Interviewer: The target is a Cro/C1-type HTH DNA-binding domain-containing protein from Zunongwangia.

Target sequence: MEEKAIDHIKLRTSLALNKLLLQSKLYKDLDFDDTIKFAKSYSKISTNADLRKATVSDNFNAKSNVRFSTLISIVEGMGFTLVEFAEVYNSIKKTEIDQFAKGLQKKNK

Starting minibinder: SASLFEAAKAILSDENLSIDEQVEEADDLLEEALEEGASEDEIFSFMLYFFDEIEKAREKRKKKKKKKQ

Modelled complex:
Amino acid sequence: MEEKAIDHIKLRTSLALNKLLLQSKLYKDLDFDDTIKFAKSYSKISTNADLRKATVSDNFNAKSNVRFSTLISIVEGMGFTLVEFAEVYNSIKKTEIDQFAKGLQKKNK
Amino acid sequence: SASLFEAAKAILSDENLSIDEQVEEADDLLEEALEEGASEDEIFSFMLYFFDEIEKAREKRKKKKKKKQ
């Protein structure tokens, strides 16, 4: 088993979540459609997903092994579909993963 | 590999499993694939396939529940 492959999967997953969170923050505060509520913080996501805030944070910071059950809860807790997540996940390039990892290293002393 | 997708298809076609149970089975499959050294490309393809099929399954069950008389 290659530890590098596992690290890249965690990083790509985390980056995809962060791209979705950025998208949710770009939607106007006038969420004119009452049936669509985008979560814009880990606290709100954790409430919507029925997860501990630390679990949410760990997934956004590539600290947790990928689990589909947790990932589905977070993505839908933000207000996105799994297809929308998959599209973002598919769009990520290796150079973006490398840059994202450098940023996390600065945060994770 | 073909075996990872065949296992995923078996999980998704099992009418005795709830959606949540199918997700739990897929989590176990993902863990096994990573331990066996599956490539990033295999995991990537598996994730895309599984999420698409779960969305279809949810929509199908939603339609059955809402209507049909």
């Amino acid at each position: 088993m290659e530890e590098k492959a596992i690290d890249h999967i965690k990083l790509r997953t985390s980056l995809a979540l962060n791209k979705l969170l950025l998208q949710s923050k770009l939607y106007k505060d006038l969420d004119f459609d009452d049936t669509i509520k985008f979560a814009k913080s880990y606290s709100k996501i954790s409430t919507n997903a029925d997860l501990r805030k630390a679990t949410v944070s760990d997934n956004f910071n590539a600290k947790s092994n990928v689990r589909f059950s947790t990932l589905i809860s977070i993505v839908e807790g933000m207000g996105f579909t799994l297809v929308e997540f998959a599209e973002v996940y598919n769009s990520i390039k290796k150079t973006e993963i490398d840059q994202f990892a450098k940023g996390l290293q600065k945060k994770n002393k | 590999s073909a075996s990872l997708f065949e296992a995923a298809k078996a999980i998704l076609s099992d009418e005795n499993l709830s959606i949540d149970e199918q997700v739990e089975e897929a989590d176990d499959l993902l863990e096994e694939a990573l331990e066996e050294g599956a490539s990033e490309d295999e995991i990537f393809s598996f994730m895309l396939y599984f999420f698409d099929e779960i969305e279809k399954a949810r929509e199908k069950r939603k339609k059955k529940k809402k209507k049909k008389q």

Designer: Every structure and change in binding described here is predicted, not measured.

Interviewer: Take D27F+F44W+F46M. In binder helix 2, Asp27 pairs with target Arg67 and hydrogen-bonds to Phe68 and Ser69. In helix 3, Phe44 meets target Tyr89 and Asn90, and Phe46 meets Phe68. Weaker or stronger?

Designer: Much weaker, by prediction, with no reliable bound structure. Phenylalanine cannot make aspartate's polar bonds, a plausible cause, though no change is tested alone.

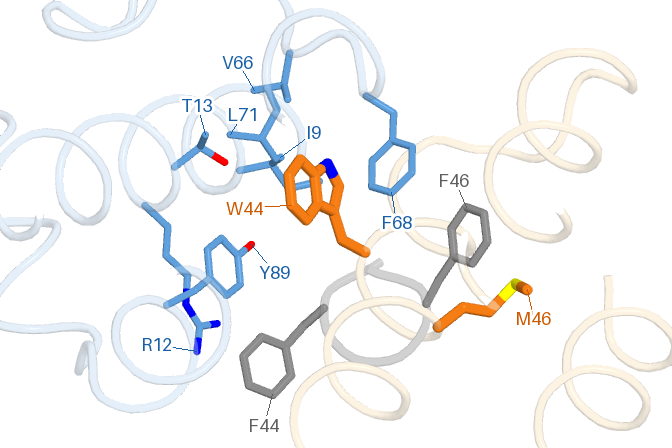
F44W and F46M near target Phe68 and Tyr89, with old side chains gray, new ones orange and target residues blue. In every panel, a dashed line is a polar contact in that particular model; only those that persist from model to model count as bonds in the text.

Interviewer: In A26R+D52S, the binder's Ala26 starts against target Phe68, while Asp52 grazes Val83. Is binding impaired?

Designer: Severely, the prediction says, and the placement becomes uncertain. A long, charged arginine may fit poorly against that ring.

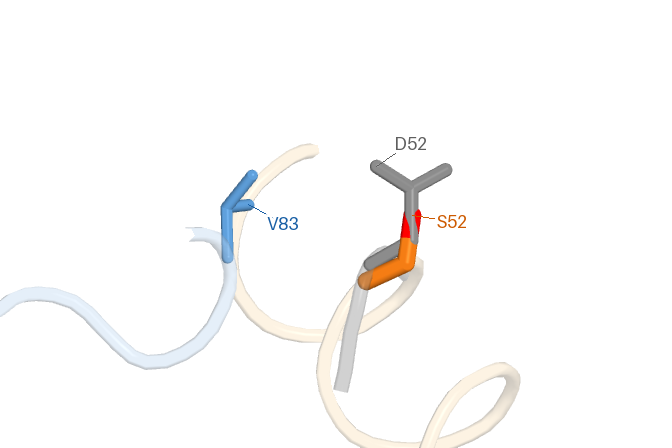
D52S near target Val83, with the variant overlaid on the earlier design's pose.

Interviewer: L30I+E35F alters helix 2, where Leu30 touches target Val66 and Phe68, and Glu35 has no lasting partner. Does the grip weaken or strengthen?

Designer: The predicted grip weakens greatly, leaving no dependable model. Isoleucine branches nearer the backbone and might fit worse, but the cause is unresolved.

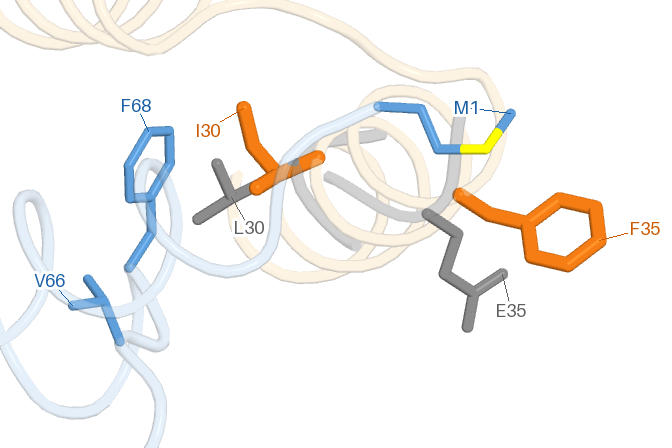
L30I and E35F with target Met1, Val66 and Phe68.

Interviewer: L34R+I43V+F46L replaces side chains resting on target Ile6, Ile9 and Phe68, respectively. Help, hindrance or neither?

Designer: A major predicted hindrance, again without a trustworthy arrangement. Adding charge and trimming side chains could both erode hydrophobic packing.

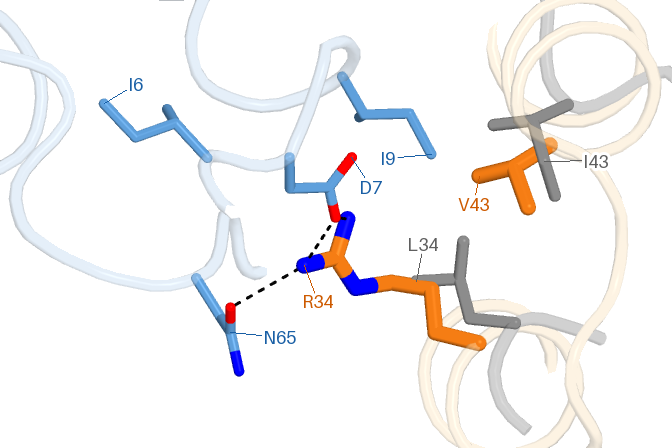
L34R and I43V near target Ile6 and Ile9.

Interviewer: In helix 3, Met47 touches target Phe68 and Tyr89, and Arg58 pairs with Glu76. How does M47I+R58K compare with the start?

Designer: It is predicted to bind more tightly and becomes the working design. Ile47 keeps those aromatic partners and Lys58 keeps the salt bridge. Binder Leu48 gains target Tyr89, while binder Ile54 eases off target Leu82. The less flexible isoleucine may pack more economically, but the changes share the credit.

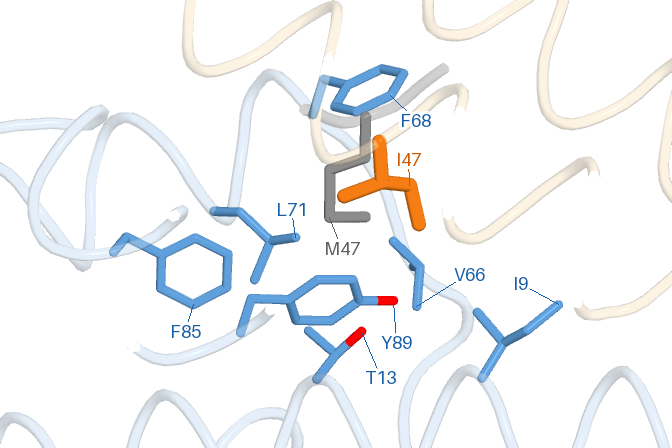
M47I with target Phe68, Tyr89 and their neighbors.

Interviewer: Now F51L+I54L+E55M. Phe51 nestles among target Phe68, Leu71, Ile72, Leu82 and Phe85, and Ile54 grazes Leu82. Glu55 touches target Leu82 and Val83 and hydrogen-bonds to Leu82's backbone, but lies near the like-charged Glu76. Weaker or stronger?

Designer: Roughly equal in predicted binding, so the working design stays. Leu51 retains only target Phe68 and Phe85, and Leu54 makes glancing contact. Met55 sheds both the hydrogen bond and the repulsion, which may offset each other.

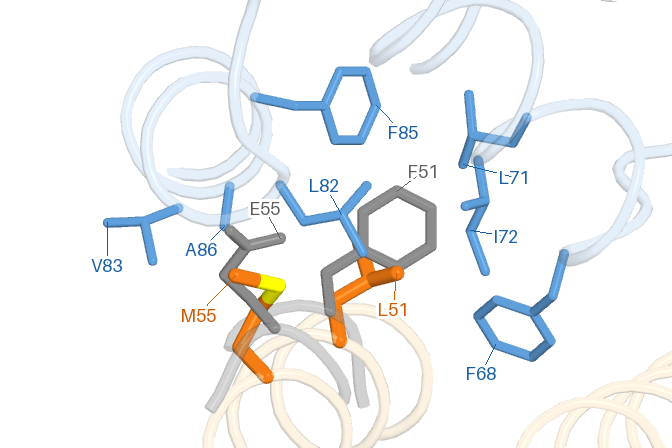
F51L and E55M near target Phe68, Leu82 and Phe85.

Interviewer: With Leu30 on target Val66 and Phe68, and Glu40 of helix 3 on Ala5 and His8, does L30Q+E40R impair binding?

Designer: Yes, sharply, as modelled. Arg40 keeps the same partners, but Gln30 loses target Val66. A polar amide probably suits that oily patch poorly, and the charge reversal may also hurt.

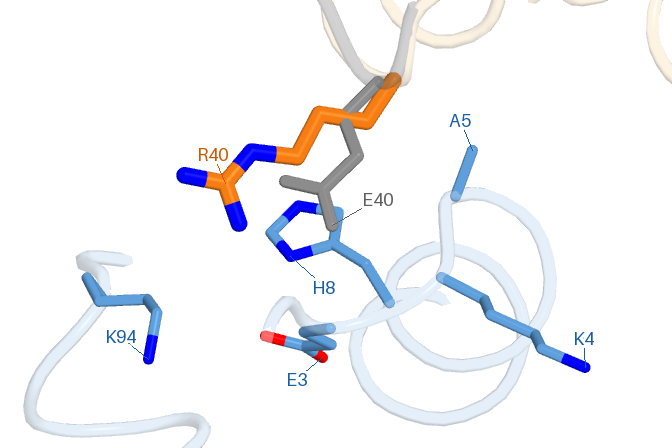
E40R near target Ala5, His8 and Lys94.

Interviewer: E40T+F51S changes that same glutamate and the phenylalanine in the target's hydrophobic pocket. What happens to the grip?

Designer: It is expected to weaken drastically. Thr40 keeps only target His8, and Ser51 only Leu82. Small, polar serine probably leaves the pocket underfilled.

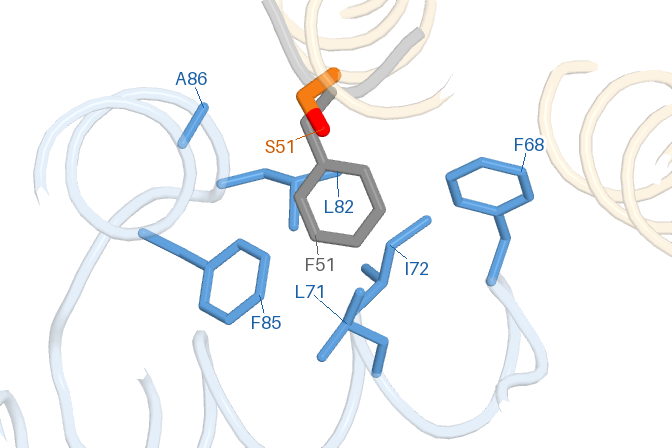
F51S amid target Phe68, Leu71, Ile72, Leu82 and Phe85.

Interviewer: A26Y+E55N replaces the alanine against target Phe68 and the glutamate bonded to Leu82's backbone. Your verdict?

Designer: A predicted hindrance. Tyr26 still touches target Phe68, while Asn55 loses the hydrogen bond and retains only Val83. Methionine lost that bond without an overall penalty, so I suspect tyrosine's bulk.

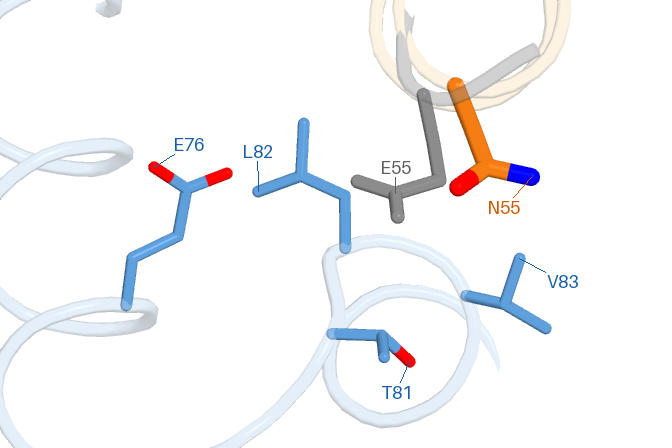
E55N near target Glu76, Leu82 and Val83.

Interviewer: Phe44 now lies against target Arg12, Tyr89 and Asn90, and Glu55 still meets Leu82 and Val83. How does F44V+E55D compare?

Designer: Predicted binding is about level, and the working design stays. Val44 keeps target Arg12 and Tyr89, and Asp55 only Val83. Binder Glu40 gains target Ile9 and a salt bridge to Arg12, perhaps compensating. Neither the ring nor the backbone bond looks indispensable.

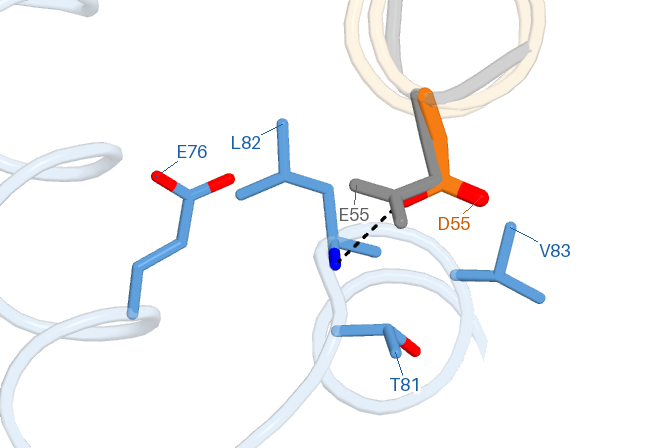
E55D beside target Glu76, Leu82 and Val83.

Interviewer: In L34I+E35A+F51L, Leu34 initially just brushes target Ile6 and Ile9, Glu35 has no regular contact, and Phe51 fills the pocket. Weaker or stronger?

Designer: Stronger, the prediction says, so all three carry forward. Ile34 settles onto target Ile6, Ala35 stays clear, and Leu51 touches Phe68, Leu82 and Phe85. Better packing at 34 and alanine's preference for helices may contribute. Leu51 also appeared in a neutral variant, so I can only call it tolerated.

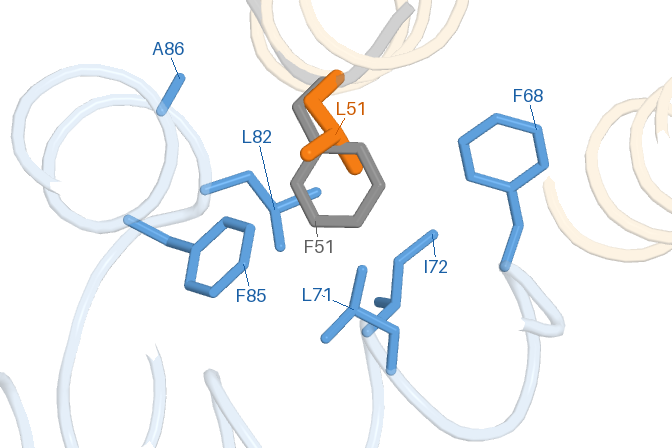
F51L among target Phe68, Leu82 and Phe85.

Interviewer: On helix 3, Leu48 rests on target Ala86 and Asn90, while Asp52 skims Val83 and Ala86. Does L48A+D52V impair binding?

Designer: No, predicted binding is enhanced, making this the working design. Both new residues touch the target only lightly. However, binder Ile34 gains target Ile9, and binder Phe44 trades target Asn90 for His8 and Ile9. Less bulk may let the helix reseat, and valine may suit its nonpolar neighbors better than aspartate.

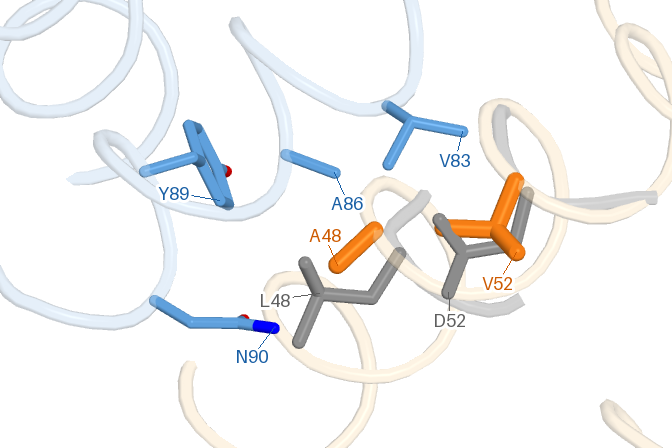
L48A and D52V with target Val83, Ala86, Tyr89 and Asn90.

Interviewer: Consider K9A+F46A+I47F. Lys9, in binder helix 1, has no steady partner. Phe46 and Ile47 touch target Phe68, with Ile47 also reaching Tyr89. Does the grip weaken or strengthen?

Designer: It weakens greatly in the prediction. Phe47 adds target Val66 and Leu71, but Ala46 loses contact. Binder Asp27 loses its bond to target Ser69's side chain, and binder Leu30 leaves target Val66. The larger ring may displace helix 2.

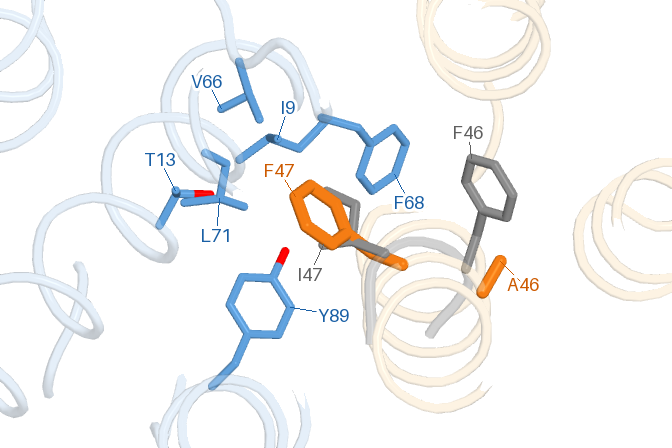
I47F and F46A around target Val66, Phe68, Leu71 and Tyr89.

Interviewer: Binder Asp41 now forms a salt bridge with target Lys94, and Ile47 remains on Phe68 and Tyr89. Is D41S+I47Y a help or a hindrance?

Designer: A large predicted hindrance. Ser41 loses the bridge. Tyr47 reaches further, touching target Ile9 and hydrogen-bonding to Thr13, but binder Ile34 and Phe44 both leave target Ile9. Tyrosine may gain contacts at its neighbors' expense.

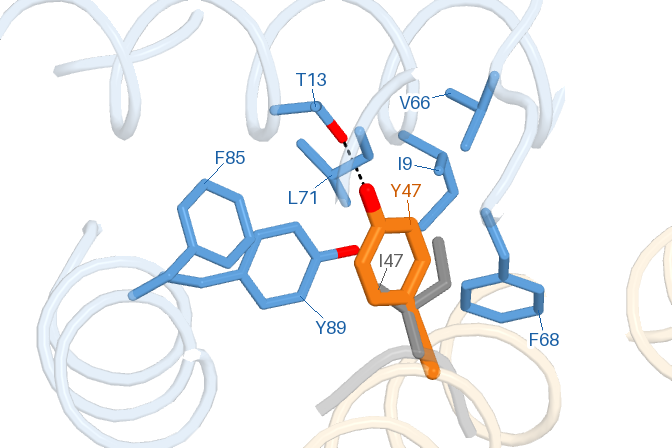
I47Y among target Ile9, Thr13, Phe68 and Tyr89.

Interviewer: E40N+I47F+E55Y changes that isoleucine again, plus Glu40, now bonded to target His8 and Lys94, and Glu55, bonded to Leu82's backbone. How does it compare?

Designer: It is predicted to bind far more weakly. Asn40 keeps target His8, but neither it nor binder Asp41 pairs with target Lys94. Phe47 again adds target Val66 and Leu71, and Tyr55 adds Thr81 but loses the backbone bond. Every variant with a ring at 47 fares badly, suggesting crowding, though each carries other changes.

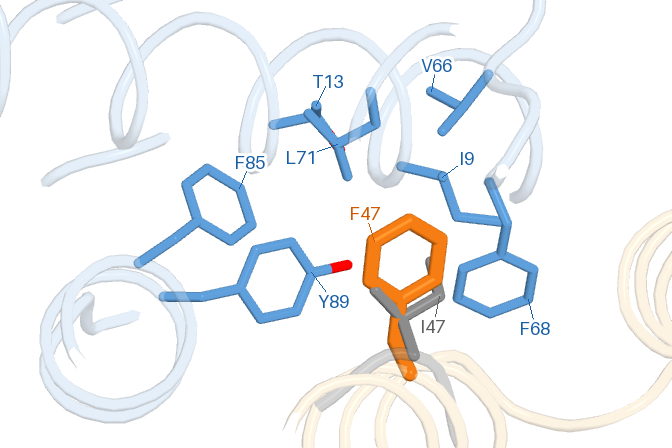
I47F near target Val66, Phe68, Leu71 and Tyr89.

Interviewer: In E31W+L51K+E55Q, Glu31 of helix 2 starts without a stable partner. Leu51 touches target Phe68, Ile72, Leu82 and Phe85, and Glu55 meets Leu82 and Val83. Weaker or stronger?

Designer: Much weaker, by prediction, with no convincing bound structure. Burying lysine's charge in a hydrophobic pocket is the likeliest problem.

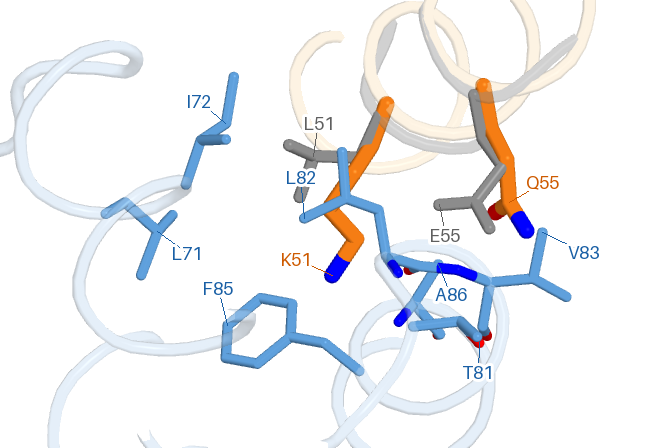
L51K and E55Q near target Ile72, Leu82 and Phe85, with the variant overlaid on the earlier design's pose.

Interviewer: Which design comes out best?

Designer: The one carrying L34I+E35A+M47I+L48A+F51L+D52V+R58K. It has a confidently modelled interface and is predicted to bind far better than the start.

Final sequence: SASLFEAAKAILSDENLSIDEQVEEADDLLEEAIAEGASEDEIFSFIAYFLVEIEKAKEKRKKKKKKKQ

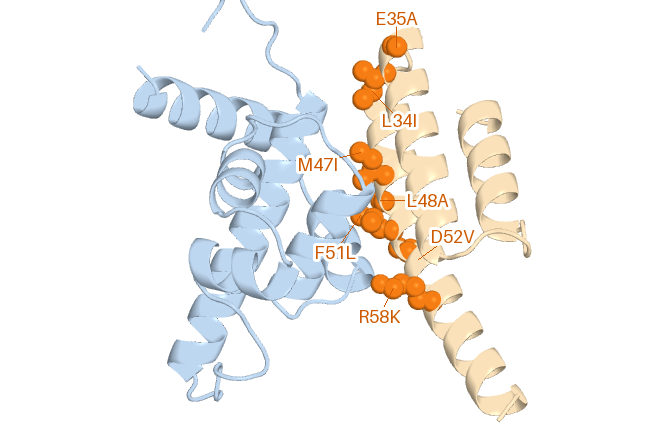
The final complex, with the target pale blue, the binder pale orange and side chains that differ from the start as orange spheres.

Interviewer: What does this target want from a binder?

Designer: The predictions favor enclosing target Phe68 with nonpolar side chains: binder Val23, a small Ala26, Leu30, Phe46, Ile47, Phe50 and Leu51. Position 51 accepts leucine or phenylalanine, while binder Ile34, Ile43 and Phe44 cover target Ile9. The favored design also pairs a small residue at 48 with valine at 52.

Around that core, it keeps binder Asp27 against target Arg67 and Ser69, acids at 40 and 41 facing target Lys94, and a positive charge at 58 facing target Glu76. Binder positions 44 and 55 appear more forgiving.

Though the changes always come in combination, the predictions argue against bulk at 26, rings at 47, polar or charged residues at 30, 34 and 51, and giving up the acids at 27, 40 and 41. Extra contacts from one large side chain seem to count for little when its neighbors lose theirs.